# Mutating a minibinder against LolB

The target is the bacterial outer-membrane lipoprotein LolB.

Target sequence: MKWTQVGLLLLTGCSFLLREPSLDPDEVMARLKATVRYVRDFEAEAEVSEGGTGWLRAHVWASRPGKVRIEISDPLRIRVFNIWVRGGLVTLWTEKGKVDLKWPLPPLNLVALVCGLPDVEEGELLSFRSEKEGCELTVRKRGTVHRMSLGRRYLLIREEYRDEGGGLLGKRILDEYVKIGRVSLPRRMSFFWDGRKVEVRFLWQKVNQGLSDEIFEPEVG

Starting binder: MRRRRERLRVRKNDLPEIRRMLRRIRRILGPKASPVVSLLGFVIYVVGGDDSVEVDFESDEED

The predicted pose of the binder on its target:
Amino acid sequence: MKWTQVGLLLLTGCSFLLREPSLDPDEVMARLKATVRYVRDFEAEAEVSEGGTGWLRAHVWASRPGKVRIEISDPLRIRVFNIWVRGGLVTLWTEKGKVDLKWPLPPLNLVALVCGLPDVEEGELLSFRSEKEGCELTVRKRGTVHRMSLGRRYLLIREEYRDEGGGLLGKRILDEYVKIGRVSLPRRMSFFWDGRKVEVRFLWQKVNQGLSDEIFEPEVG
Amino acid sequence: MRRRRERLRVRKNDLPEIRRMLRRIRRILGPKASPVVSLLGFVIYVVGGDDSVEVDFESDEED
């Protein structure tokens, strides 16, 4: 290789390298989907408040596909309430007994929702915008449009839920990220909807523990 | 009692029985569990929001 050929190679390489420094939307989506798939189950203890007062202590278990259990403790009265969402049912267990109600939604990735991951597995990418430190994606899912703001390392910081006409139905804000295994998850989530604000703060979080199916069966509980 | 399985596309916000279900859950669990009931509402109304969903309407009357 002569110096002339090296110069030609460098010019060709520079033109190739200068082609597009922008992020590849398909690669970002693939990375998000892989992160969502990685989390098969989730366990946490949380404090939950509506309106900034009266923090409630809750224990949360979630497992694919779409199973959630929430245990609510009242330490002053030593009371335990349980809520299960699975198999098209909501089961409530209180001191007065067990009640089954029909869950009105088709299966959702409740693990991703509960643990603070964007549920992009079945969404159609509508738009993508690179930013200095992250990106914004818009994904359509079953007629609802999700506008997602990703920060550094593609961590979800804000997710807006909009109807197809662009009207805001609600949003969540996610922050205080910690690394748990191979993923970073938010320690805090705030949900805004219909003039309400619900705040969730995780005291501890675990992923992929291989949670037993019995956790999600009310008869064991 | 209607036993016909009909797949109907409806918006979540247009189903008054969902509103009644959430009120019943809130009544059963009491005011201490209100934040968790509000999060259930978020999942139903916001995450499942303006989605056109197919639901089975075999028996859609409450209590």

All structures and binding effects described here are predicted by a model, and none has been measured in an experiment.

## F42E, V55L and D56S

The first mutant combines F42E, V55L and D56S, and its predicted affinity falls sharply. In the starting design, our parent, F42 on the binder's second helix lies against target residues Y161, K171, F191 and W193, while binder positions 55 and 56 make no lasting contact. The mutant cannot be placed reliably on LolB. A likely cause is the cost of burying glutamate's charge in a largely aromatic site.

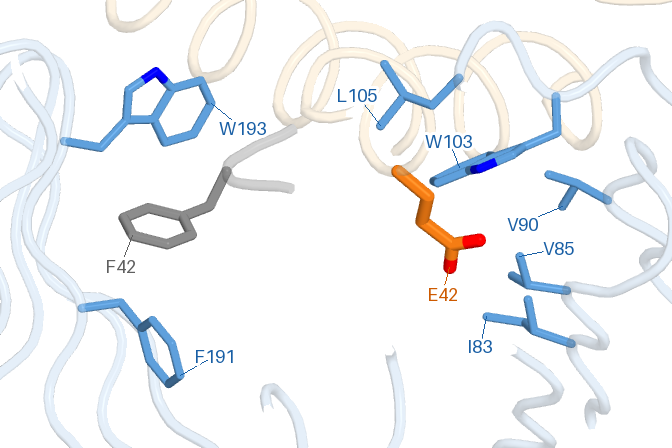
F42E overlaid on the parent's pose near target W103, F191 and W193, with the old side chain gray, the new one orange and target residues blue. Throughout, dashed lines are the polar contacts of just the one model drawn; the discussion ignores those that don't recur across predictions.

## S38R and I44L

Together, S38R and I44L are predicted to be very harmful. On helix 2, S38 hydrogen bonds to target E50 and touches target W193. Arginine forms a salt bridge with E50 but also brings its positive charge close to LolB's R196. At binder position 44, leucine keeps target W103 and loses P104. Either charge repulsion or poorer packing could outweigh the new bridge.

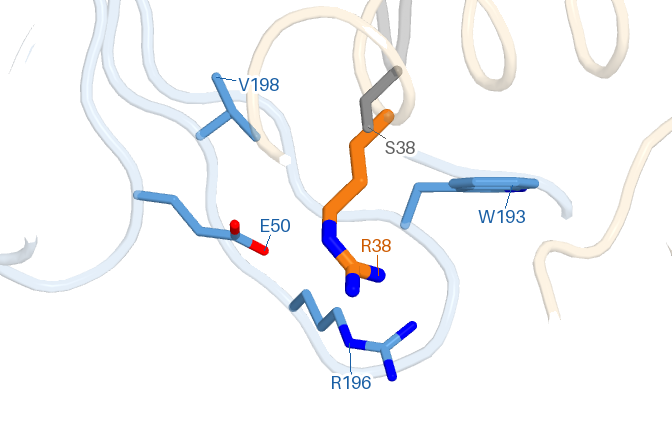
S38R among target E50, W193, R196 and V198.

## P35E and G41W

Predicted affinity falls with P35E and G41W. P35, early in helix 2, nestles against target V48, S49, E50 and L56, whereas glutamate retains only E50, another acid. The tryptophan reaches target W103, but the binder shifts and helix 1 loses contacts with target P104 and L101. Lost proline packing and added bulk are both plausible causes.

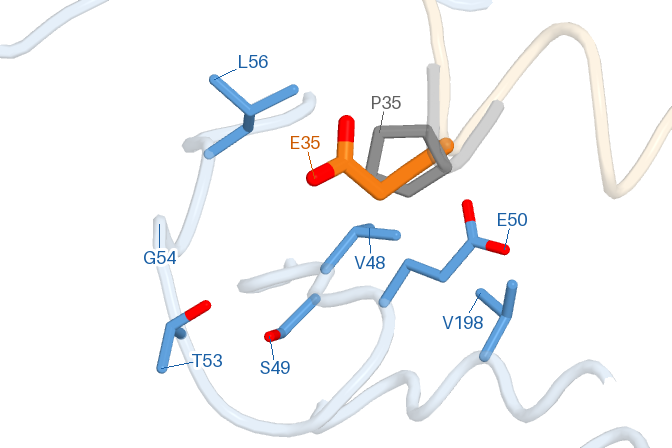
P35E beside target V48, S49, E50 and L56.

## R3I and F57I

The pair R3I and F57I is predicted to be helpful, and this mutant becomes the parent. On binder strand 2, I57 meets target V99, where phenylalanine had no steady partner. The binder repositions: helix 1 gives up contacts with target P104 and L101, its R19 forms a salt bridge with target D194, and its L22 reaches target W193. Position 3 on strand 1 stays off the interface, so F57I looks the likelier contributor, though it is not tested alone.

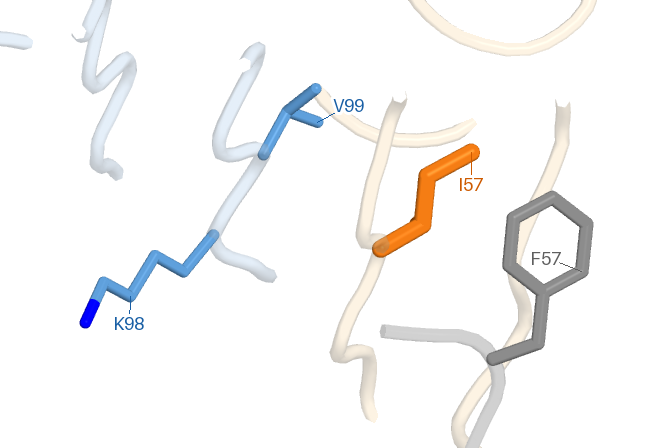
F57I near target K98 and V99, with the old binder overlaid on the new pose.

## V36F, S38T and D60I

V36F, S38T and D60I leave predicted affinity about the same, so the parent stays. On helix 2, F36 keeps valine's contacts with target I72, F81 and I83 and adds V48 and I70. The binder's T38 preserves serine's hydrogen bonds to target E50 and W193. On strand 2, however, I60 loses a backbone hydrogen bond to target K96. Gains and losses may cancel.

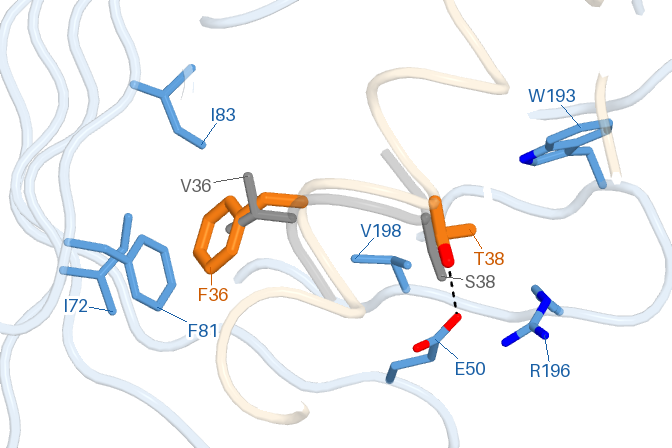
V36F and S38T with target E50, I72, F81, I83 and W193.

## L39Y and I57V

A large drop in predicted affinity follows L39Y and I57V. L39, in the middle of helix 2, rests against target F191 and V198. Tyrosine keeps F191, reaches target V200 and hydrogen bonds to the backbone of target V114, but the binder shifts. The shorter V57 loses target V99. Accommodating a polar ring may be costly, and the lost strand contact may matter too.

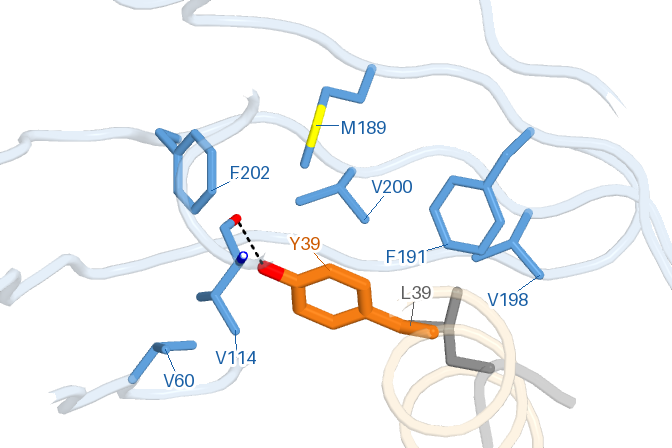
L39Y among target V114, F191, V198 and V200.

## G48S, V55A and E58K

G48S, V55A and E58K are predicted to be harmless, with no gain to carry forward. S48, in the loop after helix 2, sits more closely against target W103 and P106 than glycine does. On strand 2, A55 loosens the contact with target L101, and K58 loses a backbone hydrogen bond to target K98. New contacts from the loop and helix 1 may compensate.

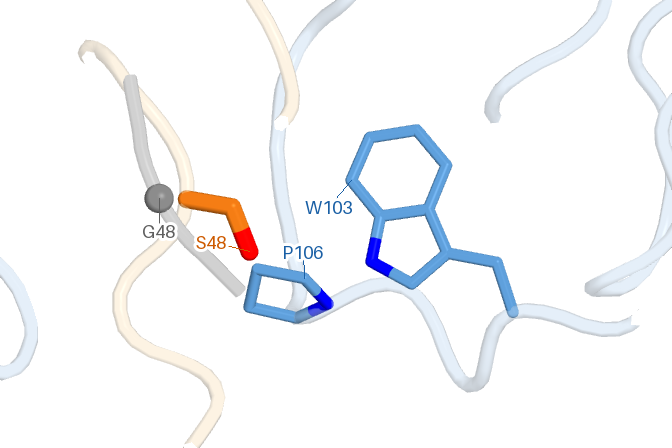
G48S next to target W103 and P106.

## K32S, V47L and D60Q

Predicted affinity hardly moves with K32S, V47L and D60Q, and the parent is retained. At the start of helix 2, serine gives up lysine's salt bridge with target D74. At the other end, leucine adds target L113 to valine's partners, L108 and Y161. The binder's Q60 makes its backbone hydrogen bond with target K98 instead of K96. The D74 bridge seems dispensable, at least in this combination.

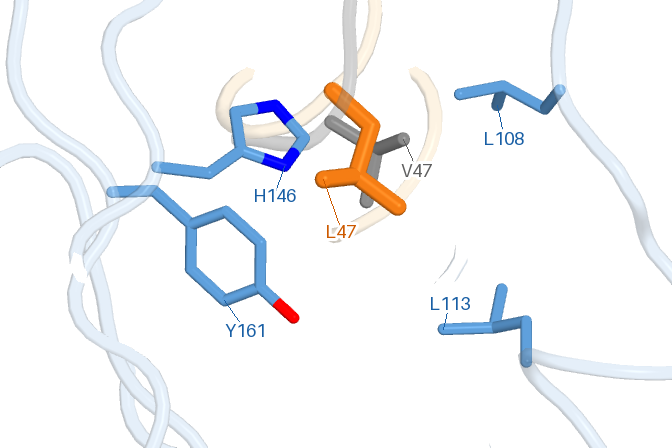
V47L with target L108, L113, H146 and Y161.

## L15Y, I25V and L39D

The mutant carrying L15Y, I25V and L39D suffers a steep fall in predicted affinity. In the parent, L15 and I25 on helix 1 touch target D194 and V99 respectively, and L39 lies against target F191 and V198. The mutant has no dependable bound arrangement to compare. L39D is the chief suspect, since aspartate would have to shed its water to occupy a greasy site.

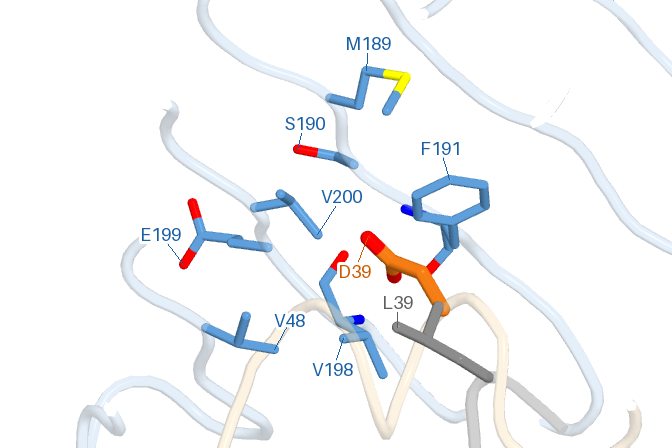
L39D overlaid on the parent's pose near target F191, V198 and V200.

## G48D and D56E

Making G48D and D56E is predicted to be neutral, and neither is kept. The loop's new aspartate hydrogen bonds to target W103 and touches P106, both of which glycine only grazes. On strand 2, E56 loses the backbone hydrogen bond to target D100. Again, a closer loop may balance a looser strand.

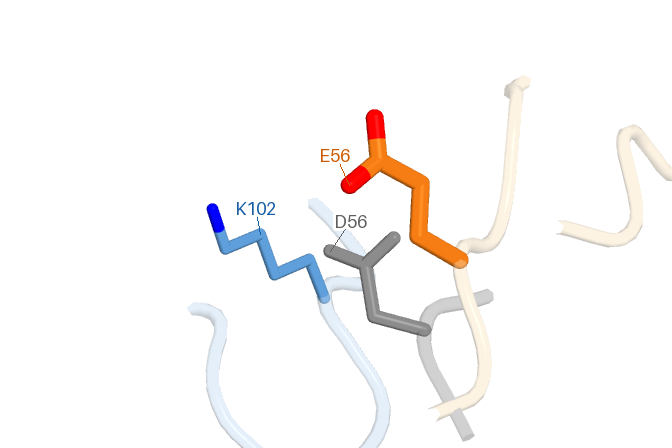
D56E near target K102, with the old binder overlaid on the new pose.

## I28V and S52T

With I28V and S52T, predicted affinity is essentially unchanged, and the parent stands. Although smaller than isoleucine, V28 on helix 1 settles against target G97 and V99. On strand 2, S52 only brushes target K102 and W103, and threonine makes no lasting contact. These conservative swaps probably lie too near the interface's edge to matter much.

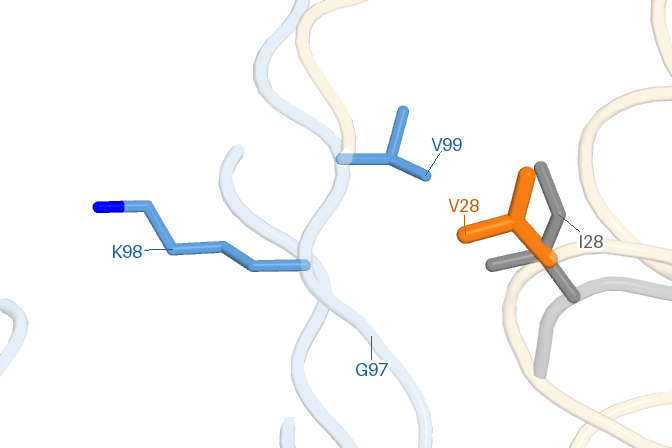
I28V beside target G97, K98 and V99.

## R19F, A33T and S34A

The combination of R19F, A33T and S34A is predicted to be harmful. On helix 1, F19 touches target W193, D194 and R196 but cannot reproduce arginine's salt bridge with D194. On helix 2, A34 lacks the hydroxyl that bonds to target E50, while T33 keeps alanine's contact with target F81. The added packing apparently fails to replace the lost polar interactions.

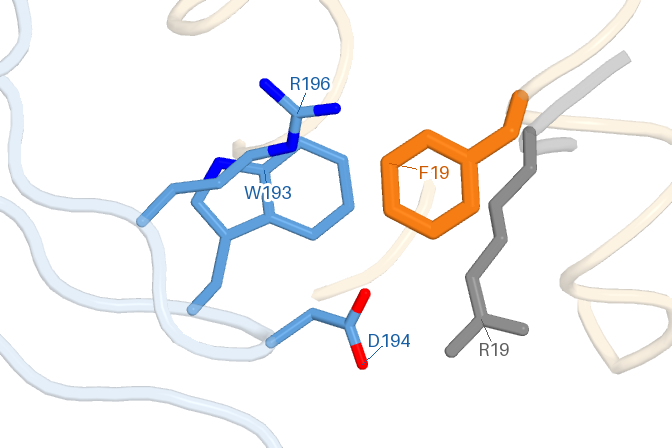
R19F with target W193, D194 and R196.

## V36F, G49E and D60I

Predicted affinity rises with V36F, G49E and D60I, and all three pass into the new parent. F36 extends beyond valine's partners, target I72, F81 and I83, to reach V48, A58 and I70 in the same hydrophobic pocket. In the binder's loop, where glycine only skims target P106, E49 forms a salt bridge with target R142. This time I60 keeps the backbone hydrogen bond to target K96.

V36F and D60I bring no gain alongside S38T, which suggests that the new salt bridge matters. It is also possible that S38T masks a benefit from the other two.

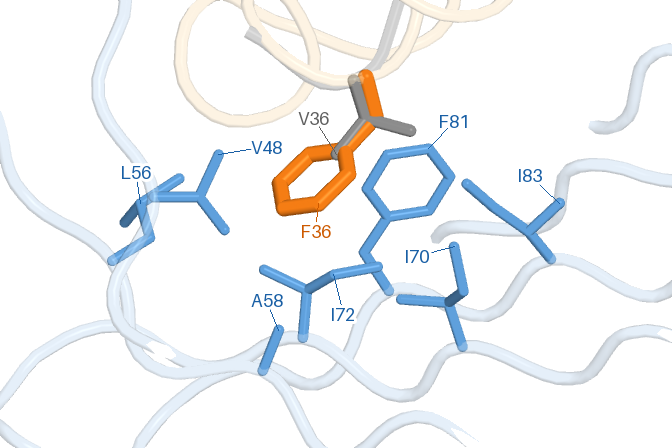
V36F among target V48, A58, I70, I72, F81 and I83.

## I18V and D50E

I18V and D50E are predicted to be harmless but no better, so neither is adopted. On helix 1, either side chain at position 18 makes only glancing contact with target W193. In the loop, the longer glutamate keeps target P104 and adds W103. Both swaps preserve the original chemistry, which may explain the lack of effect.

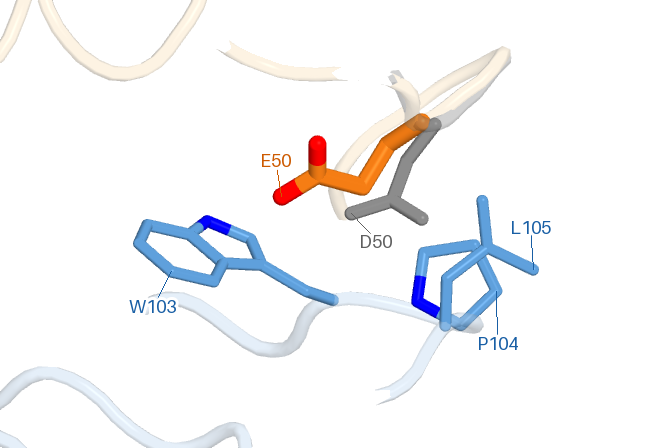
D50E next to target W103, P104 and L105.

## E49W and D50L

Replacing both loop acids through E49W and D50L lowers predicted affinity. Tryptophan touches target G143, T144 and L169 but forfeits the salt bridge with target R142. Leucine trades target P104 for W103 and L105. The result fits a useful role for the bridge, although D50L could share the blame.

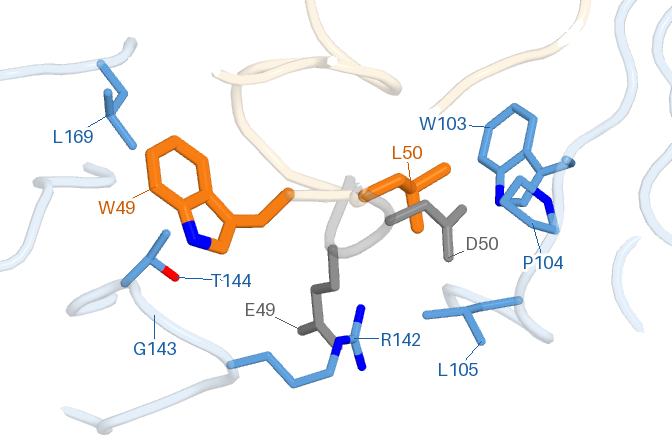
E49W and D50L with target W103, P104, L105, R142, T144 and L169.

## F42N and Y45W

F42N with Y45W is predicted to be severely harmful. On helix 2, F42 spans target Y161, G170, K171, F191 and W193, while the small, polar asparagine retains only Y161. W45 keeps tyrosine's contacts with target L169 and W193 and adds a backbone hydrogen bond to target T144. Nearby, the binder's S38 and V46 lose contacts. As with F42E, removing the ring is the likeliest cause.

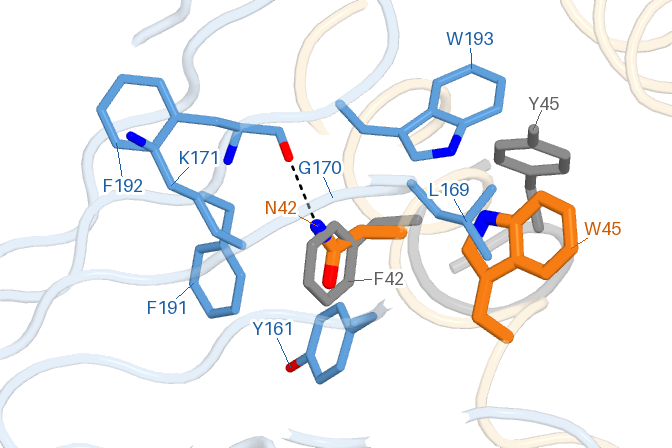
F42N and Y45W among target Y161, L169, K171, F191 and W193.

## L39F and E58M

Predicted affinity holds steady with L39F and E58M, leaving the parent in place. On helix 2, F39 keeps target F191 and exchanges V198 for L113. On strand 2, M58 loses the salt bridge with target K98 but preserves the backbone hydrogen bond. A ring can evidently fit at binder position 39, so the earlier L39Y mutant may suffer from its hydroxyl or from the accompanying I57V.

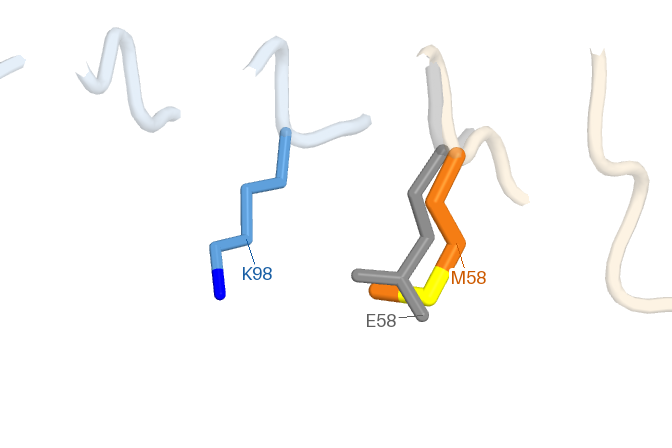
E58M beside target K98.

## The resulting design

The best design overall carries R3I, V36F, G49E, F57I and D60I, and its predicted affinity is far above that of the starting binder.

Final binder: MRIRRERLRVRKNDLPEIRRMLRRIRRILGPKASPFVSLLGFVIYVVGEDDSVEVDIESIEED

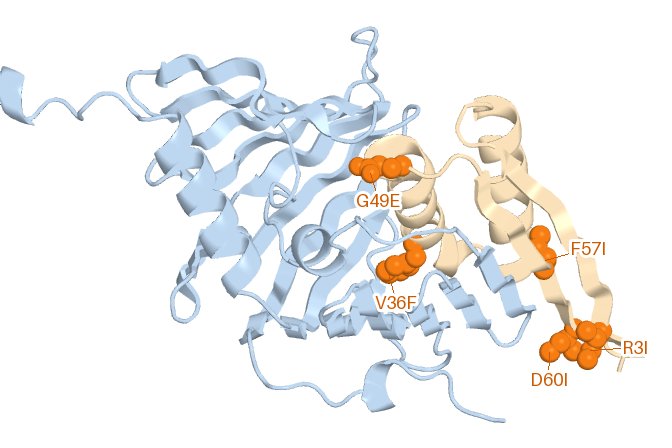
The whole final complex, with LolB pale blue, the binder pale orange and side chains that differ from the start shown as orange spheres.

## What LolB wants from a binder

The predictions favor a hydrophobic face on helix 2 as the core of the interface. In the best design, the binder's F42 lies against target Y161, F191 and W193, and its F36 fills the pocket around target I70, I72 and F81, where valine also serves. Binder position 39 accepts leucine or phenylalanine, and position 47 valine or leucine.

Alongside that helix, binder strand 2 pairs through its backbone with the target stretch from K96 to K102. Backbone bonding may explain why several side chains here can vary. Isoleucine is the favored choice at binder position 57, against target V99.

Around the core, the predictions favor matched polar partners: small hydroxyl side chains at binder positions 34 and 38 for target E50, arginine at 19 for target D194, and glutamate at 49 for target R142.

They disfavor charged or small polar residues in place of the binder's L39 and F42, an acid in place of its P35, arginine at 38 beside target R196, and hydrophobic replacements for the salt bridges at 19 and 49. Because every mutant changes several residues, each of these preferences remains an inference.